A histidine set in a loop, among strands bearing aliphatic and aromatic side chains, marks the site on this bacterial DUF4440 domain-containing protein. The binder is a nanobody of 115 residues. All structures and binding effects described here, however plausible, are computed rather than measured.

Target sequence: MNKTVENQIINAEECLRQAMLASDVTVLNELLAPEILITSHLGELLKKQDDIGAHESGLIKIHELEPSEQHIQIHGEVAIVSVRMKITGSYNGSPANGDFRFTRVWAVSSRGSWHIVAAHIGKIS

Starting nanobody: QLQLVESGGGLVQAGGSMRLSCAASRNSIPIIMGWHRQAPGKQRELVAKISSSGTNYADSVKGRFTISRDNTKNTVYLQMNSLKVEDTAVYYCAAAPWLIGDYYWGQGTQVTVSS

The predicted pose of the binder on its target:
């Protein structure tokens, strides 16, 4: 495993986490590939704008987004991350809490930066 | 809170048509909306759903039902054509508001297809 690439992915994952907490759509737009495939914890296939739009709406408030059990595998210009996320938040004023495992596929963009090309969200409990 | 209100149900003859409507709360933008139905003695089943990724239909309604969405009214529609007695059910609007949120459900509207 390339330690430099692993450190890049660790930093990218933390950047993503902070952007989600802040609903920072500028950073989210940079980290998500245009054709990202997102599978929700309900098994629904979603696109980039579904995630960006939800944050832009102002209806999502994430209070805690606590990572644990993070695993990173490097496969050339692709990195696969599995991370457990304990989430405390609300949607439109209603509690939306849960414990999830995110699998994210990072790839190097044409600009040379890492961006997410696929994400899968599984509910733990 | 996300609230969903169905309308448009009722009694219709077999072979007829009906349109259901479901309005979501004005200040919500669900990423997925759709219709499920529950016939007496059966489990609730997906009928149709719509998102930015397109539409999806249960096999039993393909070619007969059409789902559409008007984002300016925050409303989803189910156009039901060539109705059959077996389409008789309570139809529930469903919405998934974001990536990790659970489905929200409407109160349901009865559709009865008579022979």
């Amino acid at each position: 495993m390339n330690k430099t690439v692993e450190n890049q992915i660790i930093n990218a994952e933390e950047c993503l986490r902070q952007a989600m907490l802040a609903s920072d759509v500028t950073v989210l737009n940079e980290l998500l590939a245009p054709e990202i495939l997102i599978t929700s914890h309900l098994g629904e296939l979603l696109k980039k704008q579904d995630d960006i739009g939800a944050h832009e709406s102002g209806l999502i408030k994430i209070h805690e987004l606590e990572p644990s059990e993070q695993h990173i595998q490097i496969h050339g210009e692709v990195a696969i991350v599995s991370v457990r996320m304990k989430i405390t938040g609300s949607y439109n004023g209603s509690p939306a809490n849960g414990d999830f495992r995110f699998t994210r596929v990072w790839a190097v963009s044409s600009r040379g930066s890492w961006h997410i090309v696929a994400a899968h969200i599984g509910k733990i409990s | 809170q996300l609230q969903l209100v169905e309308s448009g149900g009722g009694l219709v003859q077999a072979g007829g048509s009906m349109r259901l409507s479901c309005a979501a709360s004005r200040n919500s933008i669900p990423i997925i909306m759709g219709w499920h139905r529950q016939a007496p003695g059966k489990q609730r089943e997906l009928v149709a759903k719509i998102s930015s990724s397109g539409t999806n239909y249960a096999d039993s309604v393909k070619g007969r039902f059409t789902i559409s969405r008007d984002n300016t009214k925050n409303t989803v529609y189910l156009q039901m054509n060539s109705l059959k007695v077996e389409d008789t059910a309570v139809y529930y609007c469903a919405a998934a508001p974001w990536l990790i949120g659970d489905y929200y459900w409407g109160q349901g509207t009865q559709v009865t297809v008579s022979s």

Numbering runs sequentially along each chain, without an antibody scheme. The binder's CDR3 makes backbone hydrogen bonds to target His41, while CDR1 and CDR2 meet near target Asp50. Each candidate is made from, and compared with, the best design so far, called the template.

The first candidate changes serine 28 to phenylalanine in CDR1 and leucine 99 to valine in CDR3. The serine grazes target Leu59, Tyr91 and Asn92, and the leucine lies against target Ile38, Leu46, Asp51 and Ile121. The pair yields a binder predicted to be tighter, which becomes the template. Binder Phe28 only brushes target Tyr91, and Val99 keeps target Leu46 and Ile121. The smaller side chain may seat CDR3 more comfortably, but neither mutation can be credited alone.

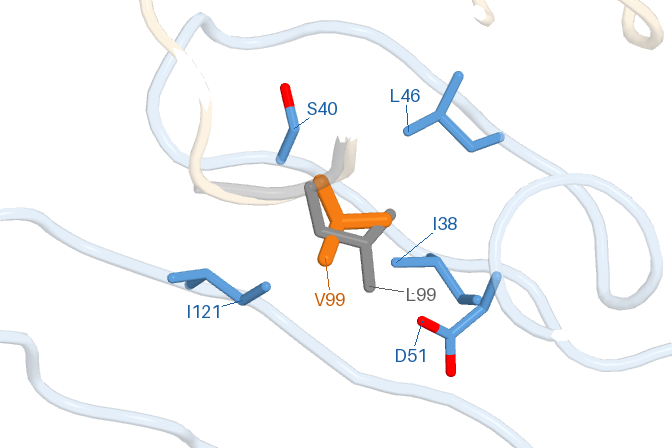
Leucine 99 to valine, with the old side chain gray, the new one orange, and target Ile38, Ser40, Leu46, Asp51 and Ile121 blue. Here and below, any dashes link polar atoms that lie close in one sampled model; the text goes by what most predictions agree on, which may be fewer bonds.

Tyrosine 103 to valine replaces a CDR3 ring that rests on target Leu42 and hydrogen-bonds to Glu44. The calculations indicate that this disfavors complex formation. Valine still reaches the leucine but offers the glutamate no hydroxyl, which probably contributes to the loss.

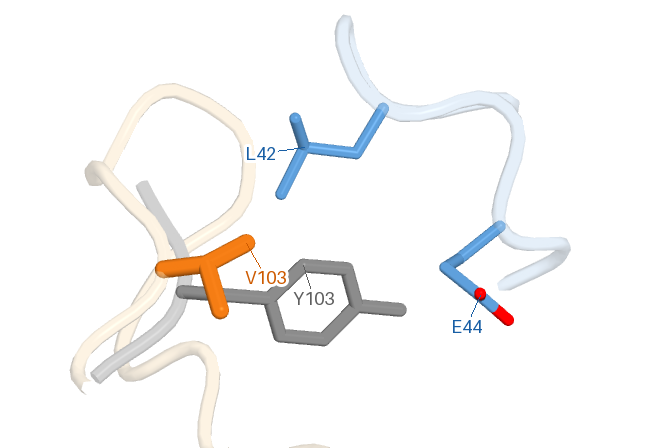
Tyrosine 103 to valine, beside target Leu42 and Glu44.

Isoleucine 32 to histidine in CDR1 is paired with aspartate 102 to valine in CDR3. The isoleucine contacts target Glu44, and the aspartate forms a salt bridge with target Lys123. The predicted outcome is a large loss of binding. No reliable bound arrangement emerges, so burial of a polar ring and removal of a charge pair are only possible explanations.

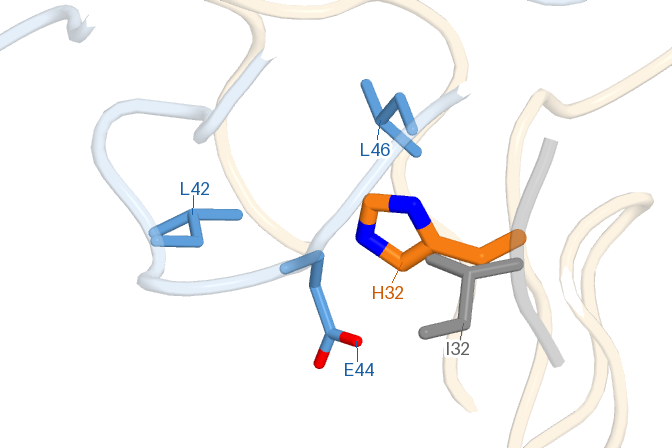
Isoleucine 32 to histidine, with target Leu42, Glu44 and Leu46.

Tryptophan 98 to valine and isoleucine 100 to phenylalanine redistribute bulk within CDR3. The tryptophan meets target Ile60, Ile62, Tyr91 and Ala96, and the isoleucine meets target Ile87, Phe100 and Ile121. Modelled recognition is far poorer than in the template. Valine retains only target Ile60 and Tyr91, while the new phenylalanine keeps the backbone bond to target His41 but leaves Ile121 for several of the tryptophan's partners. Apparently a ring supplied from this position is a poor substitute, although the two effects cannot be separated.

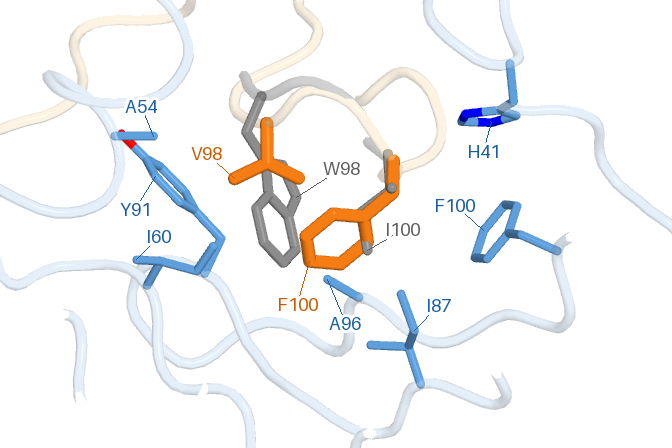
Tryptophan 98 to valine and isoleucine 100 to phenylalanine, among target His41, Ile60, Ile87, Tyr91, Ala96 and Phe100.

Serine 53 to valine in CDR2 accompanies alanine 96 to leucine in CDR3. The serine hydrogen-bonds to the backbone of target Leu45, and the alanine scarcely reaches target Leu42. Predicted affinity goes up, and both mutations enter the template. Binder Val53 lies against target Leu45 and Lys47, whereas Leu96 only skims target Leu42 and Glu44. Nonpolar contact may more than repay the lost hydrogen bond, though the new leucine could also contribute.

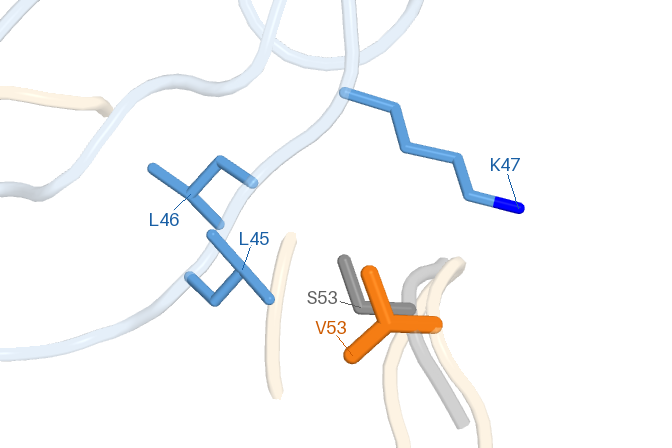
Serine 53 to valine, beside target Leu45, Leu46 and Lys47.

Phenylalanine 28 to glycine and tyrosine 103 to arginine remove two rings, the first now resting on target Tyr91 and the second engaging target Leu42 and Glu44. The computed consequence is greatly weakened binding. Glycine merely grazes target Leu59, while arginine keeps the Leu42 contact and forms a salt bridge with target Glu44. That bridge seems insufficient to offset lost aromatic packing or a more flexible CDR1.

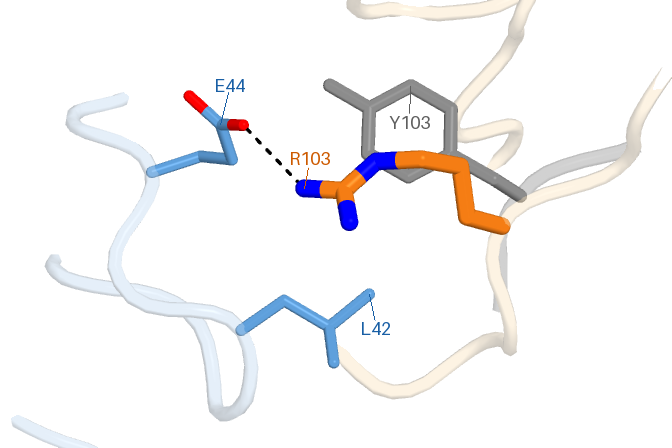
Tyrosine 103 to arginine, beside target Leu42 and Glu44.

Another candidate combines asparagine 27 to phenylalanine with tyrosine 103 to phenylalanine. The CDR1 asparagine lightly touches target Leu59 and Asn92, and the tyrosine donates its hydrogen bond to target Glu44. Together they yield a binder predicted to be much looser. Binder Phe27 finds no lasting partner, and Phe103 contacts target Leu42 and Glu44 without the bond. This again suggests that the hydroxyl matters, but the CDR1 mutation may share the cost.

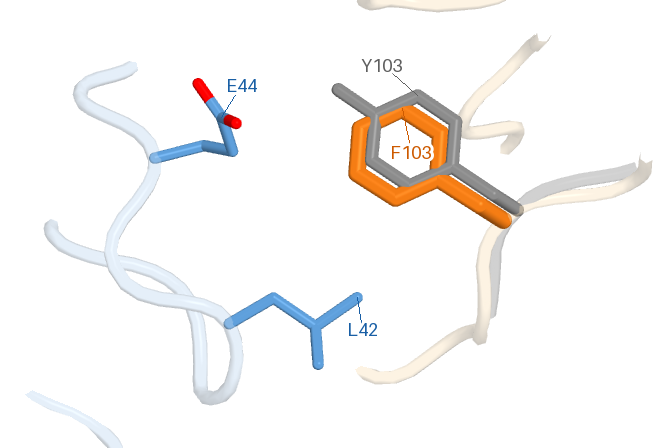
Tyrosine 103 to phenylalanine, beside target Leu42 and Glu44.

Serine 52 to glutamine lengthens a CDR2 side chain that hydrogen-bonds to target Asp50. By calculation, complex formation is disfavored. Glutamine touches the aspartate without bonding to it, probably because its donor group extends too far.

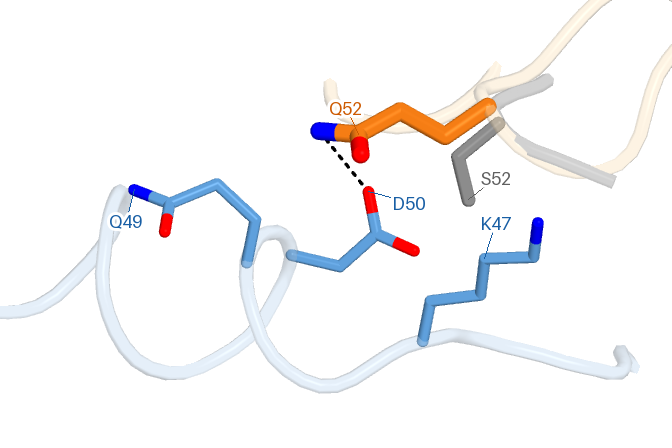
Serine 52 to glutamine, with target Lys47, Gln49 and Asp50.

Serine 52 to glutamate replaces the same partner of target Asp50 with an acid. The expected outcome is a large loss of binding. Glutamate also lies against the aspartate, and likely adds charge repulsion to the missing hydrogen bond.

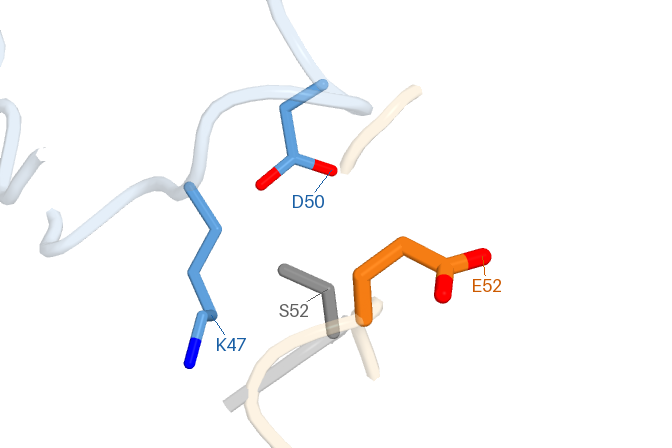
Serine 52 to glutamate, with target Lys47 and Asp50.

Serine 52 to aspartate puts a shorter acid in place of that hydroxyl. Predicted recognition is far poorer than in the template. The new carboxylate sits close to that of target Asp50, so shortening the chain appears to give no relief from the like charge.

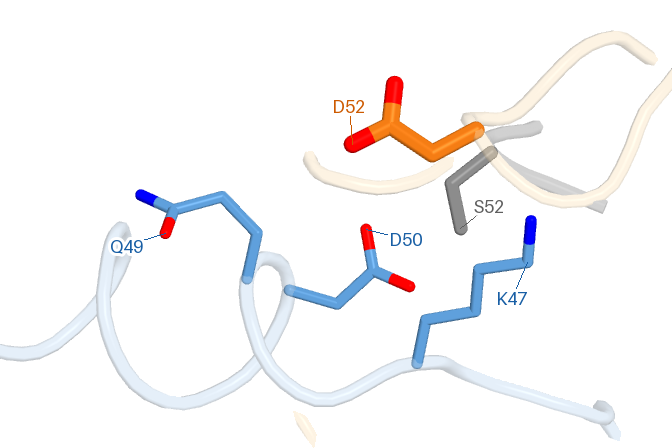
Serine 52 to aspartate, with target Lys47, Gln49 and Asp50.

Proline 97 to leucine alters a CDR3 residue that leans on target Tyr91. Predicted affinity stays about the same, and the template keeps proline. Leucine meets the same ring, suggesting that a nonpolar surface matters more here than proline's rigidity.

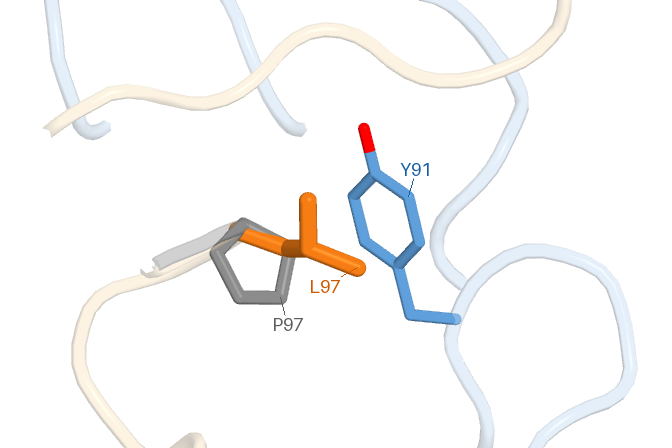
Proline 97 to leucine, beside target Tyr91.

Valine 53 to alanine comes with proline 97 to aspartate. The valine covers target Leu45 and Lys47, and the proline adjoins target Tyr91. The modelled consequence is weakened binding. Alanine no longer reaches the lysine, and aspartate brings a charge against the aromatic ring. Either the reduced packing or the cost of stripping water from the acid could be responsible.

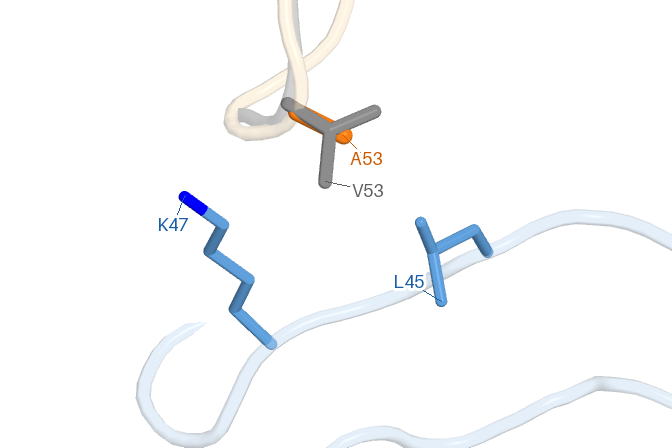
Valine 53 to alanine, beside target Leu45 and Lys47.

Isoleucine 31 to lysine is combined with aspartate 102 to serine. The CDR1 isoleucine rests on target Leu46 and Asp50, while the aspartate, in this template, only brushes target His41 and Leu42. The mutations yield a much looser binder in the prediction. Lysine stays beside target Asp50 without forming a salt bridge and gives up Leu46, while serine makes little contact. Lost hydrophobic packing is a plausible cause, though removal of the acid may also count.

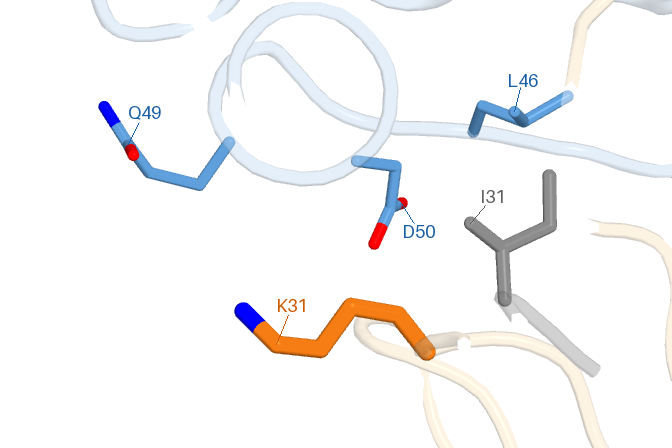
Isoleucine 31 to lysine, with target Leu46, Gln49 and Asp50.

Valine 99 to leucine and glycine 101 to threonine both add bulk to CDR3. The valine now contacts target Leu46 and Asp51, and the glycine makes a backbone hydrogen bond to target His41. The calculations indicate that complex formation is strongly disfavored. Threonine keeps that bond and reaches target Lys123, but leucine loses both of valine's partners, and binder Trp98 parts from target Tyr91. The added bulk may unseat the loop.

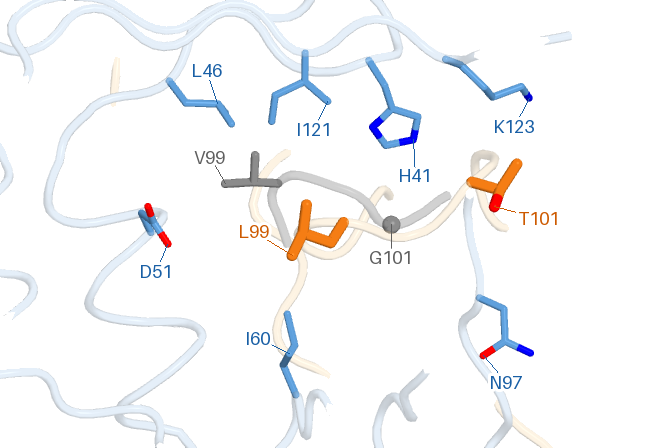
Valine 99 to leucine and glycine 101 to threonine, among target His41, Leu46, Asp51, Ile121 and Lys123.

Serine 51 to phenylalanine enlarges a CDR2 residue in faint contact with target Leu45. The computed outcome is a large loss of binding. The ring gains no substantial contact, while binder Val53 loses target Leu45 and binder Val99 loses target Asp51. It probably cannot fit without disturbing the surrounding interface.

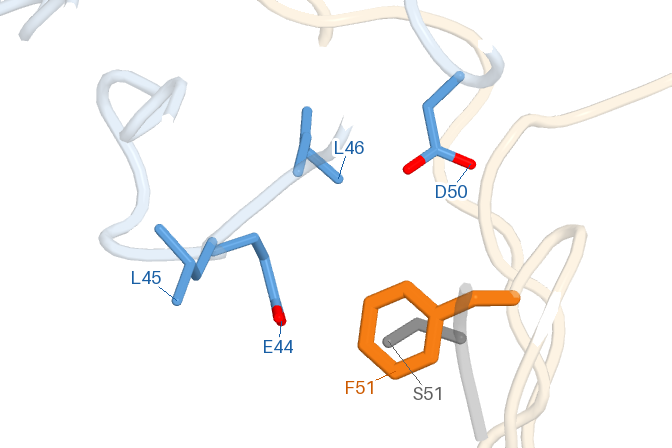
Serine 51 to phenylalanine, with target Glu44, Leu45, Leu46 and Asp50.

Tryptophan 98 to tyrosine exchanges the CDR3 aromatic group lying against target Ile60, Tyr91 and Ala96. Predicted recognition improves, and this candidate becomes the template. Tyrosine keeps the same partners, and binder Tyr103 adds packing against target Glu44. The smaller ring may fit more easily, but the contacts do not clearly explain the gain.

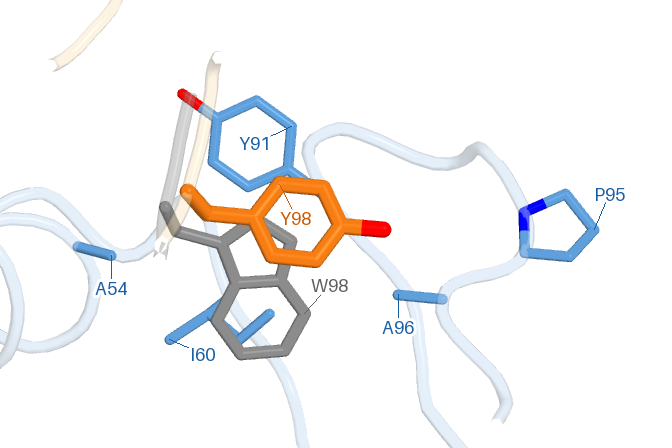
Tryptophan 98 to tyrosine, among target Ala54, Ile60, Tyr91, Pro95 and Ala96.

The best design of the series carries Phe28, Val53, Leu96, Tyr98 and Val99. Its interface is confidently modelled, and its predicted binding is far better than that of the starting nanobody.

Final nanobody: QLQLVESGGGLVQAGGSMRLSCAASRNFIPIIMGWHRQAPGKQRELVAKISSVGTNYADSVKGRFTISRDNTKNTVYLQMNSLKVEDTAVYYCAALPYVIGDYYWGQGTQVTVSS

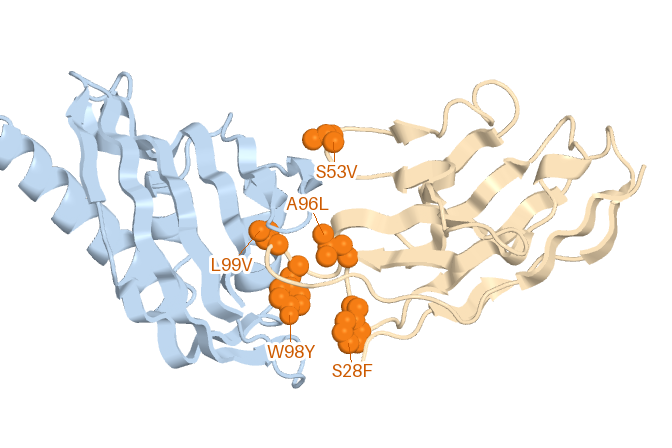
The whole final complex, with the target pale blue, the binder pale orange, and side chains that differ from the start as orange spheres.

The predictions favor a CDR3 that holds target His41 through backbone bonds from binder Ile100 and Gly101 and covers the nearby nonpolar surface with closely sized side chains. In the binder, position 98 does best with an aromatic ring, tyrosine ahead of tryptophan, and position 97 accepts proline or leucine. The favored combinations also place binder Val99 and Ile31 on target Leu46, binder Val53 on target Leu45 and Lys47, and binder Phe28 on target Tyr91, although these preferences rest on paired mutations.

At the target's acids, the predictions favor hydroxyl groups of suitable reach: binder Ser52 for target Asp50, and binder Tyr103 for target Glu44. The best design also retains salt bridges from binder Lys49 and Asp102 to target Glu44 and Lys123, respectively. The clearest things to avoid in the binder are an acid or a longer side chain at 52, a bulky ring at 51 and loss of the tyrosine at 103. Less certainly, the predictions also argue against extra bulk from 99 through 101 and polar replacements for the isoleucines at 31 and 32.